Designing an antibody against a helical surface of PDS5

The surface this antibody covers is made largely of helices, with exposed aromatic and aliphatic side chains set among charged ones. It belongs to an arthropod protein, sister chromatid cohesion protein PDS5 homolog A-A-like, and the sequence here may represent just one domain. All effects on binding described below are estimated from computed structures and have not been tested in the lab.

Target sequence: MGRGDNLTILYPSGCREITEDLSPDELIRRLKTLAHTLQSMGQDDEAYKEYIPLAMHIADEFFLSYSSRDVQLLIACCIADVLRVYAPDAPYKDPQQVKNLFLFLIRQLGGLKDPKDPAFKRYFYLLENLAYVKSFNMCFELEDSQEMCRHPRALHSGGARHL

Starting antibody variable domains: VH: EVQLVESGGGLVQPDGSLRLSCAVSGYTSGLVTIYNWIRQTPGKGLEWVASVLLDISKAYNPSVKGRITISRDGSKNTFYLQMNSLRAEDTAVYYCAKWLTPLGALKEAVWGQGTLVTVSS VL: DIQLTQSPSSLSASVGDRVTITCRASKSVSFYGVNKLNWYQQKPGRAPKLLIYAASKLQSGVPSRFSGSGSGTDFTLTISSLQPEDFATYYCQQWDSPPYTFGQGTKVEIK

The two are predicted to dock like this:
Amino acid sequence: MGRGDNLTILYPSGCREITEDLSPDELIRRLKTLAHTLQSMGQDDEAYKEYIPLAMHIADEFFLSYSSRDVQLLIACCIADVLRVYAPDAPYKDPQQVKNLFLFLIRQLGGLKDPKDPAFKRYFYLLENLAYVKSFNMCFELEDSQEMCRHPRALHSGGARHL
Amino acid sequence: EVQLVESGGGLVQPDGSLRLSCAVSGYTSGLVTIYNWIRQTPGKGLEWVASVLLDISKAYNPSVKGRITISRDGSKNTFYLQMNSLRAEDTAVYYCAKWLTPLGALKEAVWGQGTLVTVSS
Amino acid sequence: DIQLTQSPSSLSASVGDRVTITCRASKSVSFYGVNKLNWYQQKPGRAPKLLIYAASKLQSGVPSRFSGSGSGTDFTLTISSLQPEDFATYYCQQWDSPPYTFGQGTKVEIK
């Protein structure tokens, strides 16, 4: 079990390893724990800097393209918490990766269309996190934030606008 | 300072229609804003009627679904409540309200003064 | 749907008294450690005024004699020393999920 990848990814206390070979149900359980742990982190906790490898790992295309919408939403919430904790910086530096993450996060907001969806509260939490993160407020605060907010086509699933 | 002013209330016949307006002035830079209509009667107290989130997501109280529509125009200075097939039980003071839902921060809830809608035969 | 039940429906108190109003939700209104419950004060002929948000956080400009506590399903509004201007009706309100709902109100009257 001493693979090099295991030595480079540190998880917060109480969080189990997130791997590609997990069943959907087990992945969801572990992601819920991770999301809850990340949600409780603040910027004044310097320990979050140890989790950059984890932040990079959960942003892997395998998870972003996972077939379960619940997995994708939980991944999105984890990424949004990472962005909140690291703001105004971000652990994601590659421009193509940043673009892919932004589009992924905006697509998840399509869940807001149905307030009766059991997952509606998670979609709303995602929206609140993204609104907090200044690096992603181009959609909400570009040159005229009121104009962008009035016509938020980028917030609709399937219709995400390229930034 | 954010201010909300309702208009369009008044007397209307049963099965009639009425459109309420809420003029919003004194903007704050709020990215997550919910625009709401809430009504109040002596018998039912405060009752949420409808909300719109970012001009996209609309939610309605089941008691009024199918008869009432919330909307915003493109200016974002005004939002509306279109009420159709009005009944006596729709008689109430209607408030518009703006809710700002910042993550982990101050929640702002600003209300208008109210406009009376009376449905009488 | 989340129903909110306030207790008592009305109360009489003297200036200087400590007043406690409870609000019970039929389902938890907590999400990610945030209690999505507000308290409002309403005087006759006026719109409701926000006092407490997130169950326990005092809105700007509201006197410190007002406080809120609780989590999950059970919440309390406390006025530590009732003042003449505090005679009003108090409402709890959840914004956790639509339909957003209000308690039936608690009227606070002078004895």
């Amino acid at each position: 079990m001493g693979r090099g990848d295991n030595l480079t990814i540190l998880y917060p206390s109480g969080c189990r390893e997130i791997t590609e070979d997990l069943s959907p149900d087990e992945l969801i359980r572990r992601l819920k724990t991770l999301a809850h742990t990340l949600q409780s982190m603040g910027q004044d906790d310097e320990a979050y800097k140890e989790y950059i490898p984890l932040a990079m790992h959960i942003a892997d295309e395998f998870f972003l393209s996972y077939s379960s919408r619940d997995v994708q939403l939980l991944i999105a919430c984890c990424i949004a918490d990472v962005l909140r904790v690291y703001a105004p910086d971000a652990p994601y530096k590659d421009p193509q990766q940043v673009k892919n993450l932004f589009l992924f996060l905006i697509r998840q907001l399509g869940g807001l269309k149905d307030p009766k969806d059991p997952a509606f509260k998670r979609y709303f939490y995602l929206l609140e996190n993204l609104a907090y993160v200044k690096s992603f407020n181009m959609c909400f605060e570009l040159e005229d934030s009121q104009e962008m907010c009035r016509h938020p086509r980028a917030l609709h699933s399937g219709g995400a606008r390229h930034l | 300072e954010v201010q909300l002013v309702e208009s369009g209330g008044g007397l209307v016949q049963p099965d009639g229609s009425l459109r309420l307006s809420c003029a919003v002035s004194g903007y704050t830079s709020g990215l997550v804003t919910i625009y709401n209509w809430i009504r109040q009667t002596p018998g039912k107290g405060l009752e949420w009627v409808a909300s719109v989130l970012l001009d996209i997501s609309k939610a309605y109280n089941p008691s009024v679904k199918g008869r009432i529509t919330i909307s915003r125009d493109g200016s974002k200075n005004t939002f509306y409540l279109q009420m159709n097939s009005l009944r006596a039980e729709d008689t109430a003071v209607y408030y518009c309200a703006k809710w700002l839902t910042p993550l982990g921060a101050l929640k702002e809830a600003v209300w208008g003064q109210g406009t009376l809608v009376t449905v009488s035969s | 749907d989340i129903q909110l039940t306030q207790s008592p429906s009305s109360l009489s108190a003297s200036v200087g008294d400590r007043v406690t109003i409870t609000c019970r939700a039929s389902k938890s209104v907590s999400f990610y450690g945030v209690n999505k419950l507000n308290w409002y004060q309403q005087k006759p002929g006026r719109a409701p005024k926000l006092l407490i948000y997130a169950a326990s956080k005092l809105q700007s400009g509201v006197p410190s004699r007002f406080s809120g506590s609780g989590s999950g399903t059970d919440f309390t509004l406390t006025i530590s020393s009732l003042q003449p201007e505090d005679f009003a009706t108090y409402y709890c309100q959840q914004w956790d999920s639509p339909p957003y709902t209000f308690g039936q109100g608690t009227k606070v009257e002078i004895k």

Residues are numbered sequentially along each chain, without a standard antibody scheme. In the starting model, heavy-chain Val32, Ile34, Leu53 and Thr101 gather around target Phe124, while light-chain Asp96 forms a salt bridge with target Lys121. Each trial makes a mutation in the working design, the best version so far, and is judged against it.

The first trial, light-chain p.Tyr32Met in the CDR-L1 loop, is expected to enhance affinity. The tyrosine rests against target Gln39 and Tyr125 and hydrogen bonds to Arg122. Methionine gives up that bond, keeps the other contacts and reaches target Ala35 as the antibody resettles. A slim, flexible side chain may fit this spot well enough to outweigh the lost bond. Met32 enters the working design.

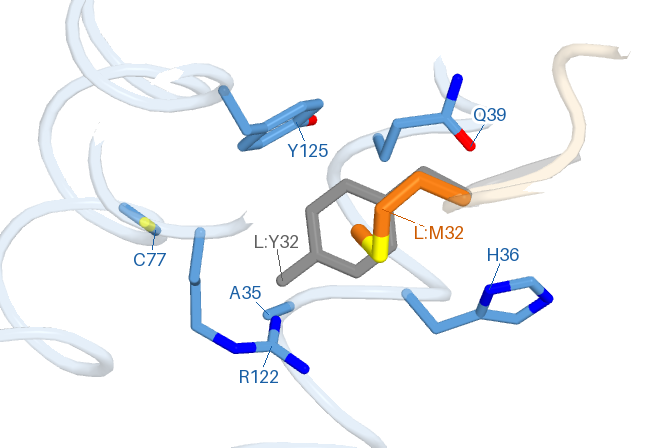
Light-chain p.Tyr32Met, with the old side chain in gray, the new one in orange, and target residues including Ala35, Gln39, Arg122 and Tyr125 in blue. The close-ups each come from a single predicted structure, whose polar contacts are dashed; the text counts only contacts that most of the models share.

Next door, light-chain p.Phe31Leu is expected to reduce affinity sharply. Phenylalanine lies against target Lys121 and Arg122, whose long side chains offer both hydrocarbon surface and positive charge to an aromatic ring. With leucine, the antibody cannot be placed reliably on the target. Hydrophobicity alone seems insufficient here, and Phe31 stays.

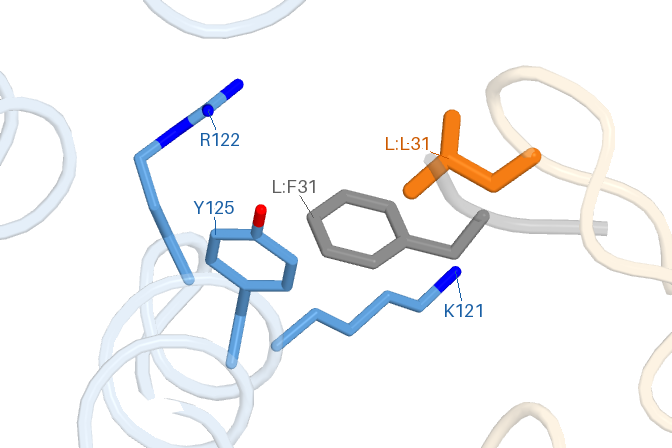
Light-chain p.Phe31Leu, overlaid on the earlier design's pose, with target Lys121, Arg122 and Tyr125.

For heavy-chain p.Leu31Phe in CDR-H1, predicted affinity is essentially unchanged. Neither side chain makes a lasting contact with the target, so the added ring probably has nothing to engage. The working design keeps leucine.

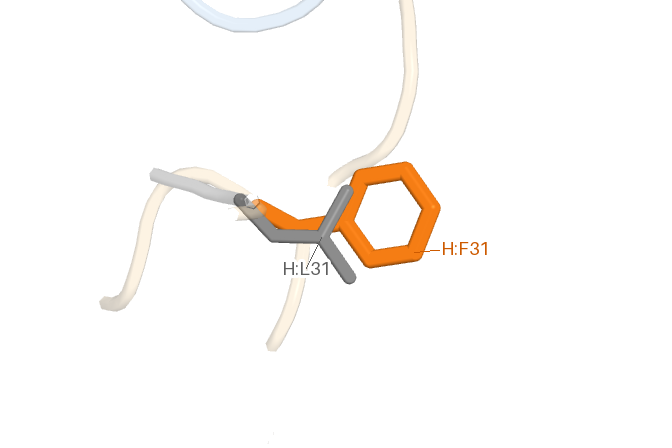
Heavy-chain p.Leu31Phe, with no target residue near enough to be drawn.

In CDR-H2, heavy-chain p.Ser57Pro brings a large expected reduction in affinity. Serine hydrogen bonds to the backbone of target Leu112, whereas the proline variant yields no trustworthy model of the complex. Proline has neither a hydroxyl nor a backbone NH, and its ring restricts the chain, so it may both break the bond and distort the loop. Serine is retained.

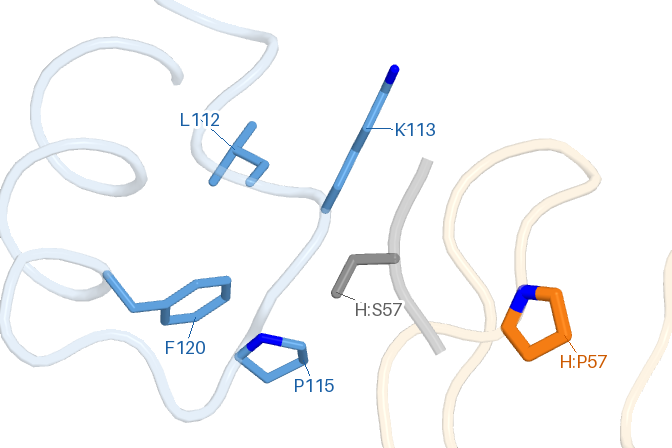
Heavy-chain p.Ser57Pro, superimposed on the earlier design's pose, with target Leu112, Lys113, Pro115 and Phe120.

Back in CDR-L1, light-chain p.Met32Phe is expected to reduce affinity greatly. Methionine touches target Ala35, Gln39 and Tyr125, but with phenylalanine the binding arrangement becomes uncertain. One reading is that phenylalanine restores the rigid bulk of the original tyrosine without its compensating hydrogen bond. Methionine remains.

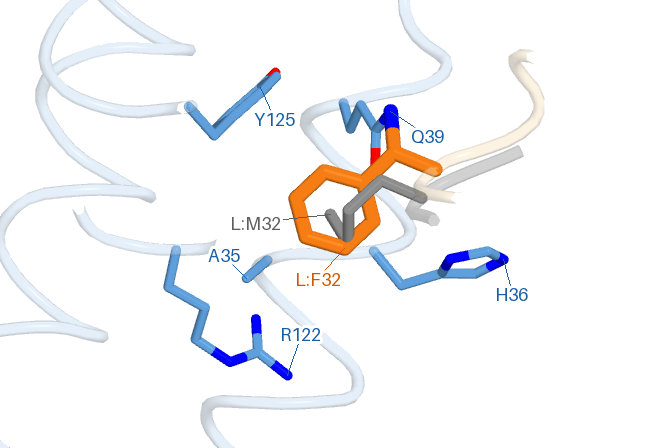
Light-chain p.Met32Phe, with target Ala35, His36, Gln39, Arg122 and Tyr125.

Heavy-chain p.Gly30Glu, in CDR-H1, is expected to reduce affinity. Glycine only grazes target Ala131, Asn137 and Glu141, and glutamate makes a similarly faint contact with target His156. The antibody moves, and heavy-chain Leu53 loses its contact with target Leu127. A new negative charge near target Glu141, or the loss of glycine's backbone freedom, could be responsible. The mutation is dropped.

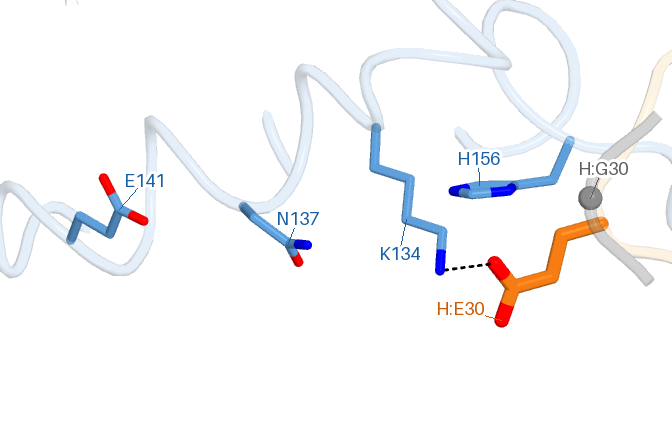
Heavy-chain p.Gly30Glu, with target Lys134, Asn137, Glu141 and His156.

With light-chain p.Phe31Trp, affinity is expected to stay about level. Tryptophan preserves the contacts with target Lys121 and Arg122 and adds Tyr125, but in the adjusted complex light-chain Met32 loses that same tyrosine. The gain and loss may cancel. Taken with the leucine trial, this suggests that the position prefers an aromatic ring, with some latitude in size. The working design continues with Phe31.

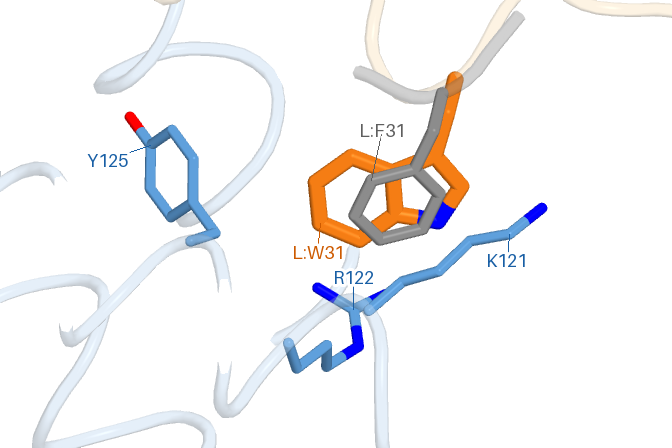
Light-chain p.Phe31Trp, with target Lys121, Arg122 and Tyr125.

The next trial, heavy-chain p.Ile56Glu in CDR-H2, gives a steep fall in predicted affinity. Isoleucine nestles against target Leu112 and Lys113, while the glutamate variant has no dependable placement. A nearby lysine might seem to invite an acid, but this spot more likely depends on nonpolar contact, and burying a carboxylate means stripping away its water. Isoleucine stays.

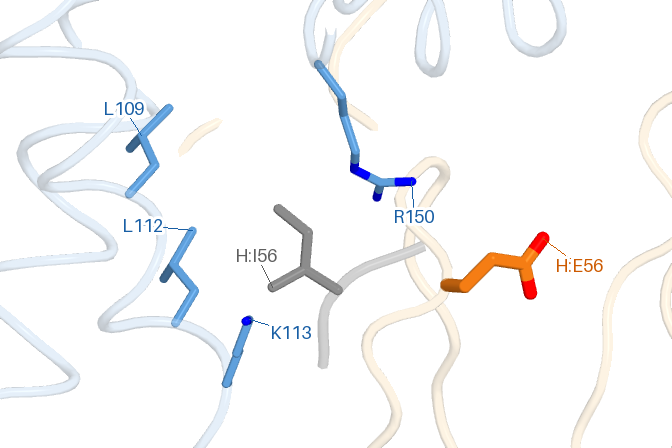
Heavy-chain p.Ile56Glu, overlaid on the earlier design's pose, with target Leu109, Leu112, Lys113 and Arg150.

In CDR-H3, heavy-chain p.Pro102Gly is expected to enhance affinity. Proline merely brushes target Glu128, whereas glycine forms a backbone hydrogen bond to it. Replacing proline frees a backbone NH, a natural partner for a carboxylate, which plausibly explains the gain. The improvement comes despite a repositioning that separates heavy-chain Ala59 from target Pro115, and heavy-chain Leu103 from target Asn129 and Tyr132. Gly102 is carried forward.

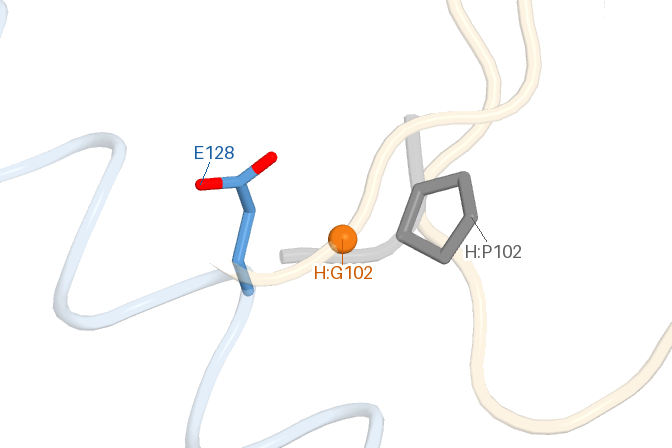
Heavy-chain p.Pro102Gly, with target Glu128.

Two residues along, heavy-chain p.Gly104Leu raises expected affinity further. Leucine keeps glycine's backbone hydrogen bond to target Glu128 and adds a nonpolar side chain against target Tyr125. As the complex adjusts, heavy-chain Leu103 gains its own contact with Tyr125 and a backbone bond to Glu128, although light-chain Met32 lets go of Tyr125. The benefit probably reflects a better fit of this whole stretch of CDR-H3. Leu104 joins the working design.

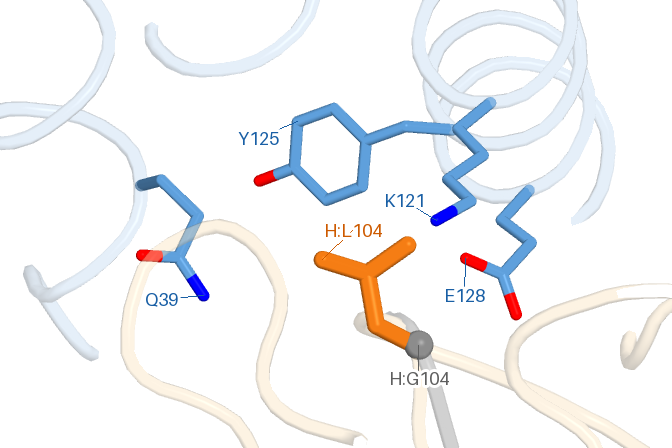
Heavy-chain p.Gly104Leu, with target Gln39, Lys121, Tyr125 and Glu128.

Light-chain p.Ser97Ala, in CDR-L3, makes little difference to predicted affinity. Serine has only a glancing contact with target Lys121, and alanine has no persistent contact at all. The hydroxyl appears to contribute little, but with no advantage to removing it, serine stays.

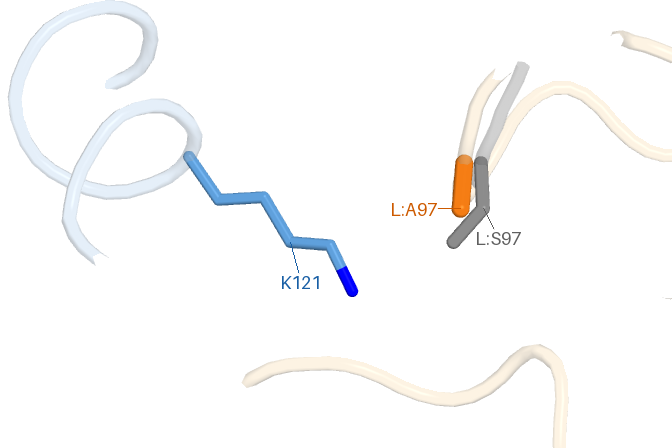
Light-chain p.Ser97Ala, with target Lys121.

Heavy-chain p.Gly102Tyr, back in CDR-H3, is expected to leave affinity much as it is. Tyrosine retains the backbone bond to target Glu128 and adds contacts with target Arg84 and Tyr132, which bring no evident benefit. That such different residues fare alike suggests the earlier gain comes from the backbone bond more than from glycine's small size or flexibility. Gly102 is kept.

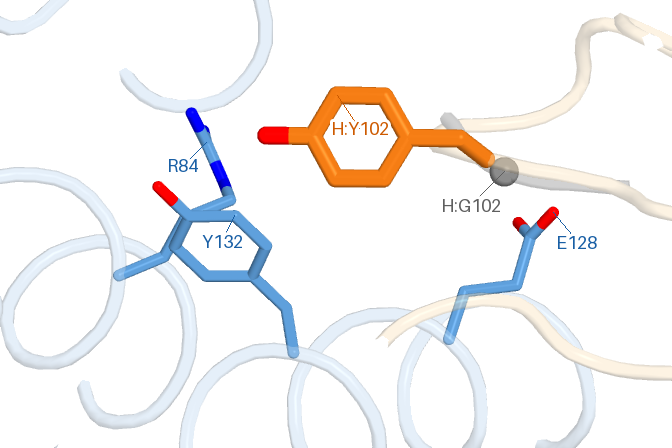
Heavy-chain p.Gly102Tyr, with target Arg84, Glu128 and Tyr132.

In the same loop, heavy-chain p.Leu104Phe is expected to reduce affinity severely. Like leucine, phenylalanine touches target Tyr125 and bonds through its backbone to Glu128, and it also reaches target Gln39. These contacts do not explain the loss. The antibody does change position, so the larger ring may force a poorer overall fit. Leucine remains.

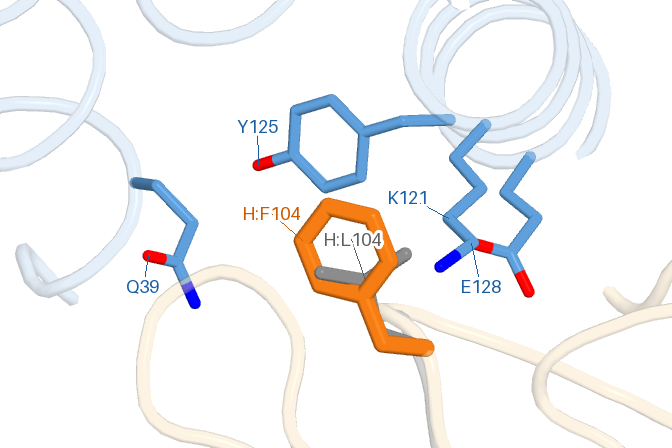
Heavy-chain p.Leu104Phe, with target Gln39, Lys121, Tyr125 and Glu128.

For light-chain p.Ser97Thr, no appreciable change in affinity is expected. Although the antibody sits differently, threonine skims target Lys121 just as serine does. This agrees with the alanine trial in suggesting a peripheral position, and the mutation is not adopted.

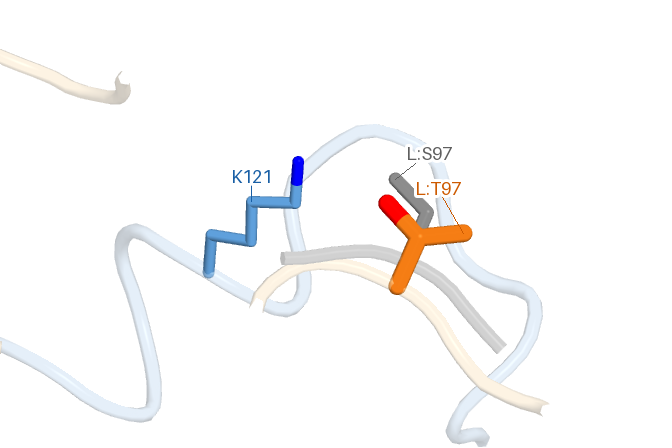
Light-chain p.Ser97Thr, with target Lys121.

The best design overall combines light-chain p.Tyr32Met with heavy-chain p.Pro102Gly/p.Gly104Leu. Together these mutations are expected to enhance affinity greatly over the starting antibody, and the interface is modeled with confidence.

Final design: VH: EVQLVESGGGLVQPDGSLRLSCAVSGYTSGLVTIYNWIRQTPGKGLEWVASVLLDISKAYNPSVKGRITISRDGSKNTFYLQMNSLRAEDTAVYYCAKWLTGLLALKEAVWGQGTLVTVSS VL: DIQLTQSPSSLSASVGDRVTITCRASKSVSFMGVNKLNWYQQKPGRAPKLLIYAASKLQSGVPSRFSGSGSGTDFTLTISSLQPEDFATYYCQQWDSPPYTFGQGTKVEIK

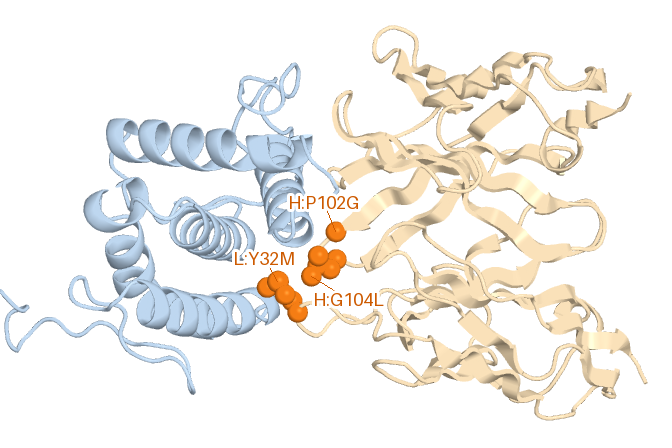
The final complex, with the target in pale blue, the antibody in pale orange and the side chains that differ from the start as orange spheres.

The predictions favor a binder that surrounds target Phe124 and Leu127 with largely nonpolar surface and offers hydrogen bonds to target Glu128. In the final model, heavy-chain Val32, Ile34, Leu53 and Thr101 and light-chain Trp95 cover that nonpolar patch, though none is varied in these trials. Heavy-chain Thr101 and the backbone of heavy-chain residues 102 to 104 engage the glutamate. Glycine or tyrosine serves at heavy-chain 102, while leucine is the best residue tried at heavy-chain 104, against target Tyr125.

Around this core, the models favor nonpolar isoleucine at heavy-chain 56, hydrogen-bonding serine at heavy-chain 57, an aromatic ring at light-chain 31 and flexible methionine at light-chain 32, with light-chain Asp96 still paired with target Lys121. Heavy-chain 31 and light-chain 97 tolerate the substitutions tried. The predictions argue against proline at heavy-chain 57 or 102, glutamate at heavy-chain 30 or 56, leucine at light-chain 31, and phenylalanine at light-chain 32 or heavy-chain 104, where the target surface near Gln39 and Tyr125 appears to prefer medium-sized, nonaromatic side chains.